User: My target is a DUF1801 domain-containing protein from Bacillales, and my binder is a nanobody. What is the site like?

Target: MNQQVTDYIQNITNESQVEVCKRIRQLIHENIPNVEEQVKYKQAFYSILGKQVCVYFPAKDWINVTLFQAANLEAPAGFFEKSDHADRKTIKIRNGKEFDFDVLAGLFKKLGEAQ

Starting nanobody: QVQLVESGGGMVQPGGSLRLSCAASGFTVRKYWMHWVRRAPGKGPEWVSTIYPDDGETSYADSVEGRFTISRDNAKNTLYLQMNSLKPEDTALYYCAKEIFSDDLDPGDYWGQGTQVTVSS

Predicted complex (target, then binder):
């Protein structure tokens, strides 16, 4: 576990967002083998062999999660934000809203298998 | 193809302000991570600021946070960097950059020619 990413998460001012980011971090490491983590551009940045696979950051009212190399990923309706960019998917985990972390874990697993 | 043209650089005194522009063509600025990167004399590239696709969330290097503001005008397909309270250490060649995947450090495809900012008394 990278201390830089630990400090990044712990410095988030909204405590509920701290807990959400800890959960996302855990799911990434559980489901994407050999992932490397760092802080880049003030985002939690995840890569495999130098290729970007996922980033997340706390926005004001949500945690923003972006999956790269994601053209073939599928999820229930409404899980991904609308976007014209076919090769990446964005997920917003909104403060105080129910969120299906099992779907997210499955997406991470598929992303890791595509590497 | 993708083209990025930076402008707005110049000489200013410490404490001054400048606004940099980056005119983009060949792609829609709103759909990509866009960055400002700078290269001071004798140094490698230093990330300055990022604006996210769609919603336009922003982030800044610690050295510029509170002084610089990244923004974009989607109708003009143009990226901006408002630089206030400039310091001599902000002296650098400033580039805008289109979204970078983990191994794309080739400025020919993703960076413009740059615009020079010089802060001196």
């Amino acid at each position: 576990m990278n201390q830089q990413v630990t400090d990044y998460i712990q410095n988030i001012t909204n405590e509920s967002q701290v807990e959400v980011c800890k959960r996302i971090r855990q799911l990434i490491h559980e489901n994407i083998p050999n992932v490397e983590e760092q802080v880049k551009y003030k985002q939690a940045f995840y890569s495999i062999l130098g290729k970007q696979v996922c980033v997340y950051f706390p926005a004001k009212d949500w945690i923003n999660v972006t999956l790269f190399q994601a053209a073939n990923l599928e999820a229930p309706a409404g899980f991904f934000e609308k976007s014209d960019h076919a090769d990446r998917k964005t997920i917003k985990i909104r403060n105080g809203k129910e969120f299906d972390f099992d779907v997210l874990a499955g997406l991470f697993k598929k992303l890791g298998e595509a590497q | 193809q993708v083209q990025l043209v930076e402008s707005g650089g110049g000489m200013v005194q410490p404490g001054g302000s400048l606004r940099l522009s980056c005119a983009a063509s060949g792609f829609t600025v709103r759909k990509y991570w866009m960055h400002w990167v700078r290269r001071a004399p004798g140094k490698g590239p230093e990330w300055v600021s990022t604006i996210y696709p769609d919603d336009g969330e922003t982030s800044y290097a610690d050295s510029v946070e509170g002084r610089f503001t990244i923004s974009r005008d989607n109708a003009k397909n143009t990226l901006y960097l408002q630089m206030n309270s400039l310091k001599p250490e902000d002296t650098a060649l400033y580039y805008c950059a289109k979204e970078i995947f983990s191994d794309d450090l080739d400025p020919g495809d993703y960076w413009g020619q740059g615009t020079q900012v010089t802060v001196s008394s």

Expert: It spans strands and loops, mixing aromatic target residues (Tyr41, Phe57, Trp62, Phe68) with basic ones (Lys42, Arg88, Lys92). Numbering is sequential along each chain, not an antibody scheme. All structures and outcomes here are computed rather than measured.

User: Is P53E with F101H an upgrade for binding?

Expert: Yes, a large predicted upgrade, and it becomes the parent sequence. Pro53 only grazes target Arg88, whereas Glu53 forms a salt bridge with it. His101 gives up Phe101's packing on target Phe68 and just brushes target Gln52. The charge pair may help, but neither swap is tested alone.

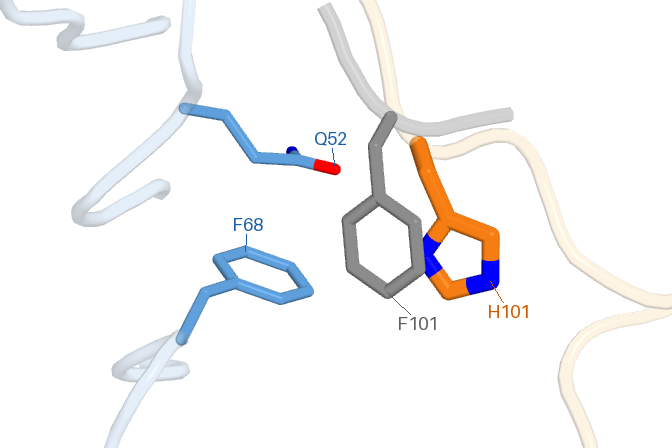
F101H beside target Gln52 and Phe68, with the old side chain gray, the new one orange and target residues blue. The close-ups each come from a single predicted structure, whose polar contacts are dashed; the text follows the consensus of the predictions, so the two can differ.

User: Should I prioritize H101T with P107E?

Expert: No, predicted binding falls sharply. Position 101 still only brushes target Gln52, and 107 makes no lasting contact either way. Binder Ser102 loses its backbone hydrogen bond to target Tyr41, suggesting that CDR3 shifts.

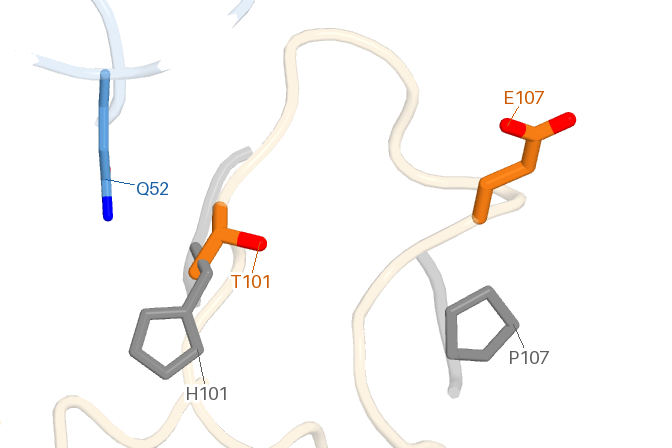
H101T and P107E, with target Gln52.

User: Does the W33Y, S102E variant lose affinity?

Expert: Yes, the predicted loss is large, and no reliable pose emerges. In the parent, Trp33 lies against target Val55, Thr66, Phe68 and Arg88, while Ser102's backbone bonds to target Tyr41. Tyrosine may cover that patch less fully, or glutamate may disturb the loop.

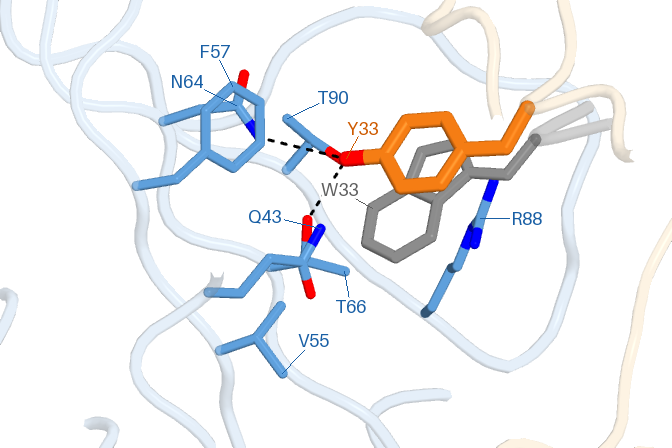
W33Y among target residues including Val55, Phe57, Thr66 and Arg88.

User: True or false: E53G with D103F would cost some binding.

Expert: True, predicted binding drops steeply, leaving the pose uncertain. Glycine cannot keep Glu53's salt bridge to target Arg88. Asp103 rests on target Phe45 and bonds through its backbone to target Lys40, where a bulky ring may not fit.

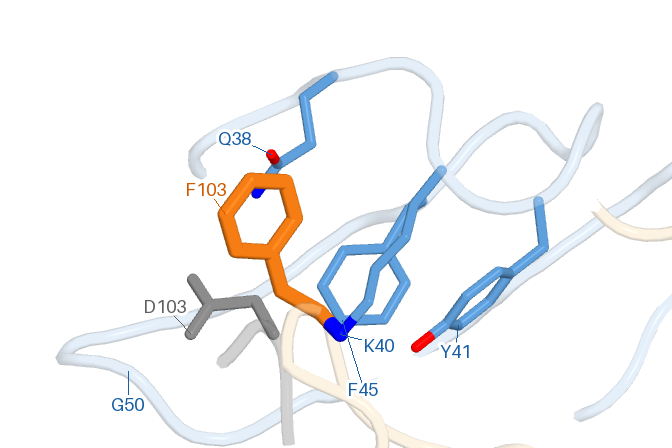
D103F near target Gln38, Lys40, Tyr41 and Phe45.

User: I'm worried W33L with E53D might wreck binding. Should I be?

Expert: Yes, binding is predicted to worsen greatly, with no dependable pose. Both side chains shrink: leucine lacks Trp33's broad face, and aspartate may reach target Arg88 less easily.

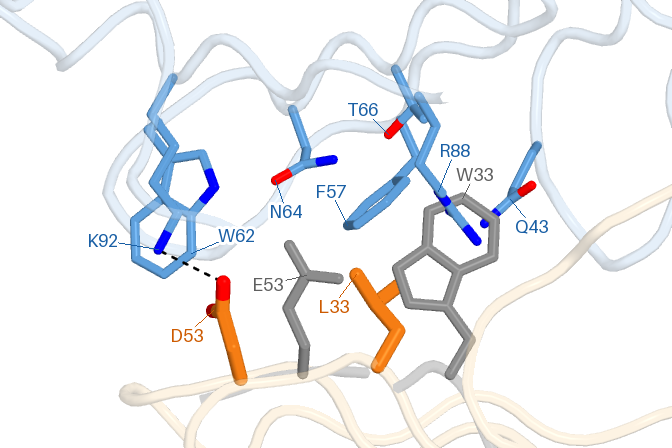
W33L and E53D, with target residues including Phe57, Thr66 and Arg88.

User: Is Y52V with L105I an upgrade over the parent sequence?

Expert: No, a large predicted downgrade. Val52 still meets target Phe57 but, lacking a hydroxyl, loses Tyr52's hydrogen bond to target Gln43. Ile105 only skims target Tyr41, where Leu105 sits snugly, and binder Ser102's bond to that tyrosine disappears too.

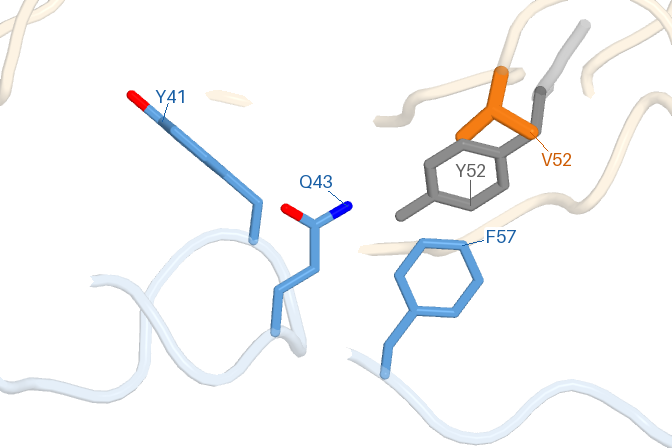
Y52V beside target Tyr41, Gln43 and Phe57.

User: Should I put K31N with Y32L high on my list to make?

Expert: Yes, predicted binding rises, and this becomes the parent sequence. Leu32 lies against target Asp84 and His85, where Tyr32 engages only the histidine. Position 31 stays peripheral. Binder Trp33 gains target Phe57 but leaves target Val55 and Arg88, and binder Glu53 loses its salt bridge, so that pairing seems dispensable here.

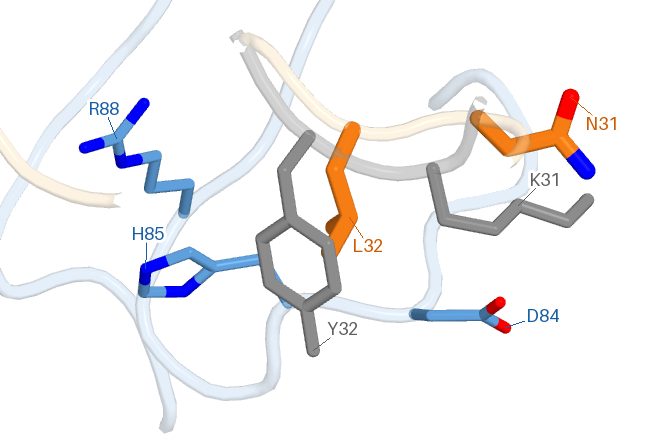
K31N and Y32L near target Asp84, His85 and Arg88.

User: Does the W33Q, Y52M variant lose affinity?

Expert: Yes, a heavy loss is predicted, and the binder cannot be placed reliably. The parent's Trp33 covers target Phe57, Thr66 and Phe68, and its Tyr52 bonds to target Gln43. Flexible chains probably replace those rings poorly.

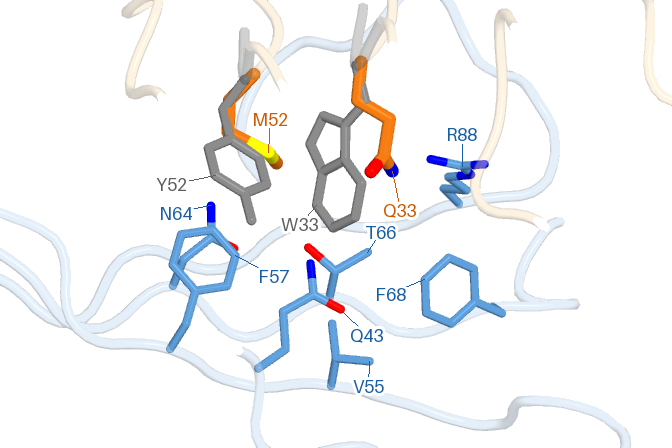
W33Q and Y52M laid onto the parent's pose, with target Gln43, Phe57, Thr66 and Phe68.

User: True or false: E99Y with I100A would cost some binding.

Expert: True, predicted binding is lower. Tyr99 leans on target His85 and Arg88, but loses Glu99's hydrogen bond and salt bridge to them. Ala100 gives up Ile100's packing on target Tyr41. Either loss could matter.

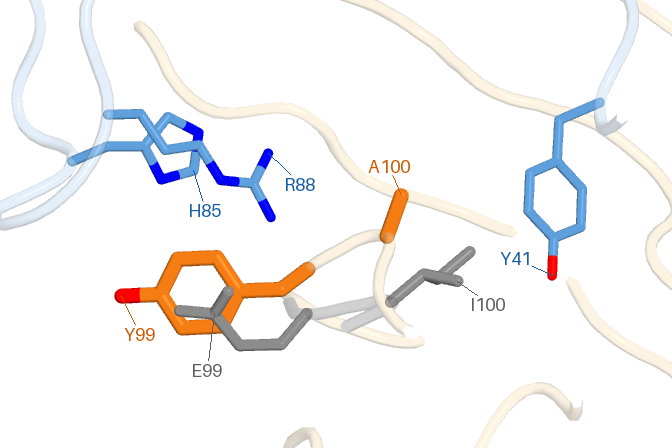
E99Y and I100A, with target Tyr41, His85 and Arg88.

User: I'm worried about E99D with H101T. Should I be?

Expert: No, it is predicted to enhance binding, and becomes the parent sequence. Asp99 keeps the bonds to target His85 and Arg88. His101 has no stable contact, whereas Thr101's backbone hydrogen-bonds to target Gln52. H101T also appears in an earlier, much poorer variant, so its value may depend on its surroundings.

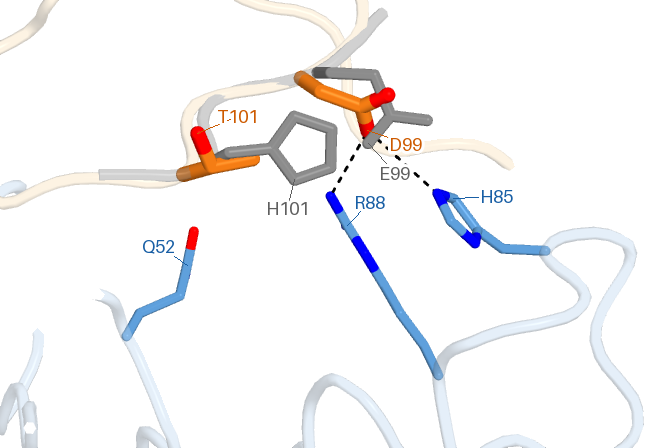
E99D and H101T, with target Gln52, His85 and Arg88.

User: Is E53P with S102T an upgrade?

Expert: No, a severe predicted downgrade, without a trustworthy pose. Glu53 now only grazes target Thr90, and proline is the starting residue there. Threonine's branch might disturb Ser102's backbone bond to target Tyr41, but the swaps cannot be separated.

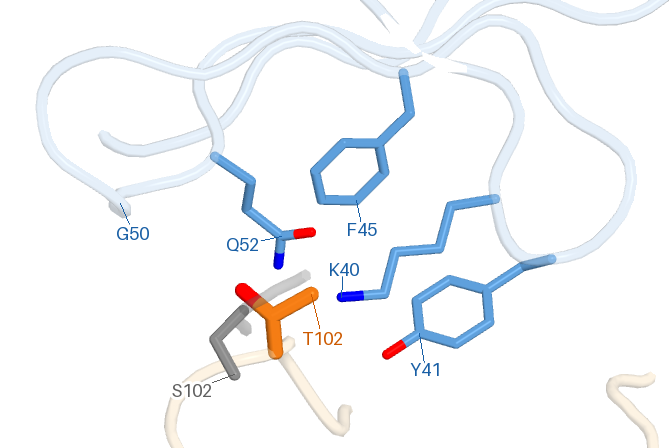
S102T near target Lys40, Tyr41, Phe45 and Gln52.

User: Should I prioritize R30G with T101S?

Expert: No, predicted binding falls. Gly30 drops Arg30's faint touch on target Asp84, and Ser101's backbone bonds to target Tyr41 instead of Gln52. Threonine's methyl may help position the loop. Binder Asp55 also displaces its neighbor Asp54 at target Trp62 and Lys92.

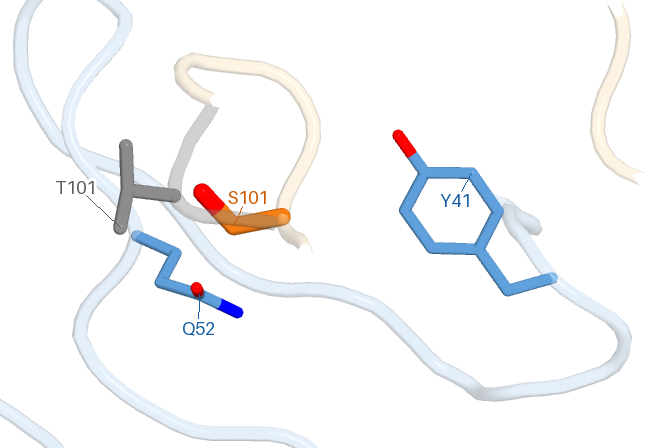
T101S beside target Tyr41 and Gln52.

User: Does the S59F, I100Y variant lose affinity?

Expert: Yes, a large loss is expected. Phe59 presses on target Lys42 and Phe57, where serine makes little contact, and Tyr100 meets target Tyr41 as isoleucine does. However, binder Asp103 loses its hydrogen bond to target Gln38, so the added bulk may unseat neighbors.

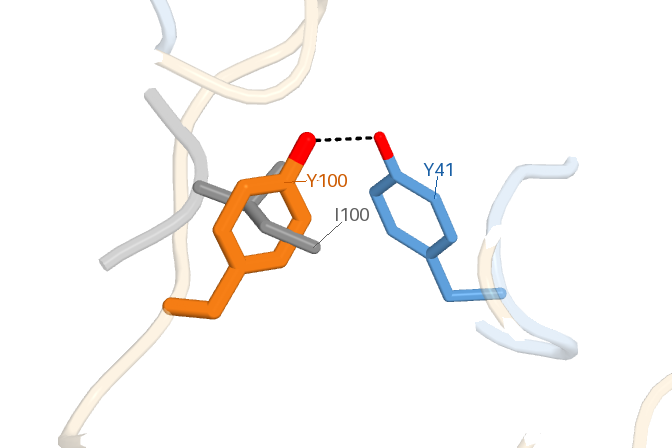
I100Y beside target Tyr41.

User: True or false: D54W with T101F would cost some binding.

Expert: True, and the predicted cost is large. Trp54 abandons Asp54's packing on target Trp62 and salt bridge to target Lys92, though binder Asp55 takes over both. Phe101 trades the backbone bonds to target Gln52 for packing on target Tyr41, which binder Ile100 loses.

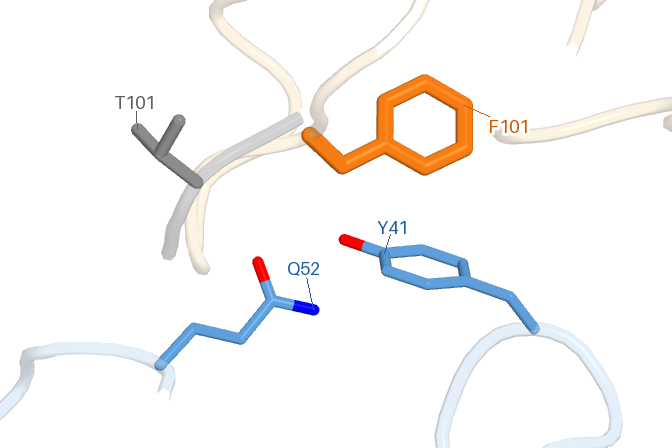
T101F beside target Tyr41 and Gln52.

User: Should I worry that D54G with L105I might wreck binding?

Expert: Yes, binding is predicted to worsen markedly. Gly54 leaves target Trp62 and Lys92, and binder Asp55 recovers only the tryptophan contact. Ile105 still rests on target Tyr41. The missing salt bridge is a plausible cause, though both variants carrying L105I fare badly.

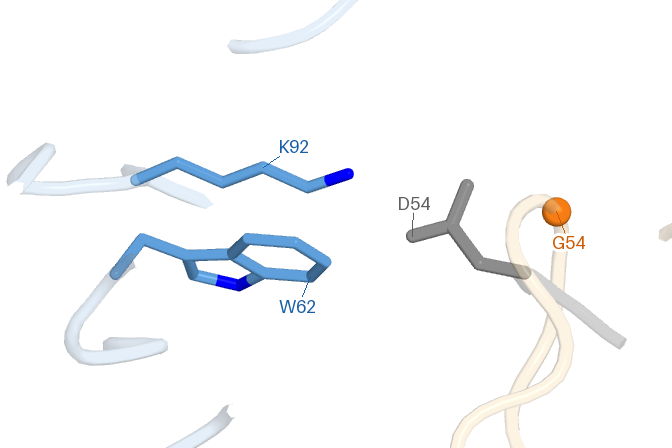
D54G near target Trp62 and Lys92.

User: Is N31R with S102L an upgrade?

Expert: No, a large predicted downgrade. Arg31 turns a faint touch on target Asp84 into a salt bridge, and Leu102 adds packing on target Tyr41 while keeping the backbone bond. Meanwhile binder Leu32 leaves target Asp84, and binder Asp55 takes over Asp54's contacts. These changes don't readily explain so large a drop.

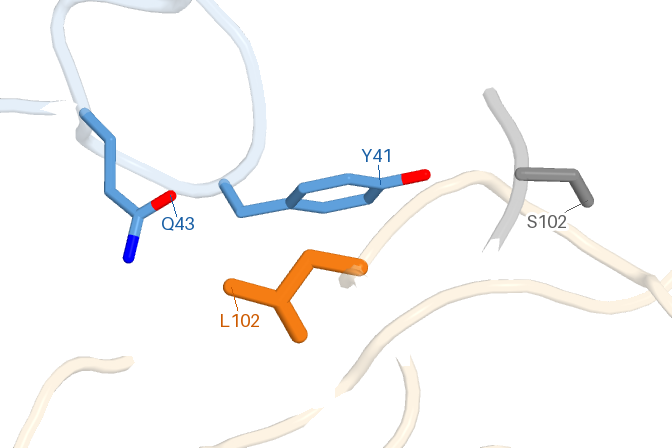
S102L near target Tyr41 and Gln43, with the parent laid onto the variant's pose.

User: Which design comes out best overall?

Expert: The one carrying K31N, Y32L, P53E, E99D and F101T, which is predicted to bind far better than the start, with a confidently modelled interface.

Final sequence: QVQLVESGGGMVQPGGSLRLSCAASGFTVRNLWMHWVRRAPGKGPEWVSTIYEDDGETSYADSVEGRFTISRDNAKNTLYLQMNSLKPEDTALYYCAKDITSDDLDPGDYWGQGTQVTVSS

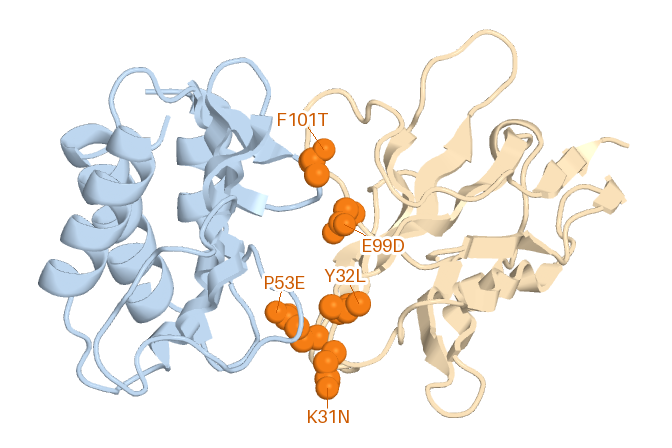
The final complex, with the target pale blue, the binder pale orange and changed side chains as orange spheres.

User: What does this target want from a binder?

Expert: The predictions favor aromatics on its strands: binder Trp33 over target Phe57, Thr66 and Phe68, and binder Tyr52 bonding to target Gln43. They favor acids facing its basic residues, with binder Asp99 at target Arg88, Asp54 at target Lys92, and Asp62 and Glu65 at target Lys42.

Hydrophobic side chains suit its loops: binder Trp47, Ile100 and Leu105 around target Tyr41, and binder Leu32 against target Asp84 and His85. The binder's small, polar Thr101, Ser102 and Asp103 supply backbone hydrogen bonds.

The predictions disfavor variants that replace binder Trp33, Tyr52 or Ser102, remove the acid at 54 or 99, or put large rings at 100, 101 or 103. Every swap comes paired with another, so these single-position preferences remain inferences.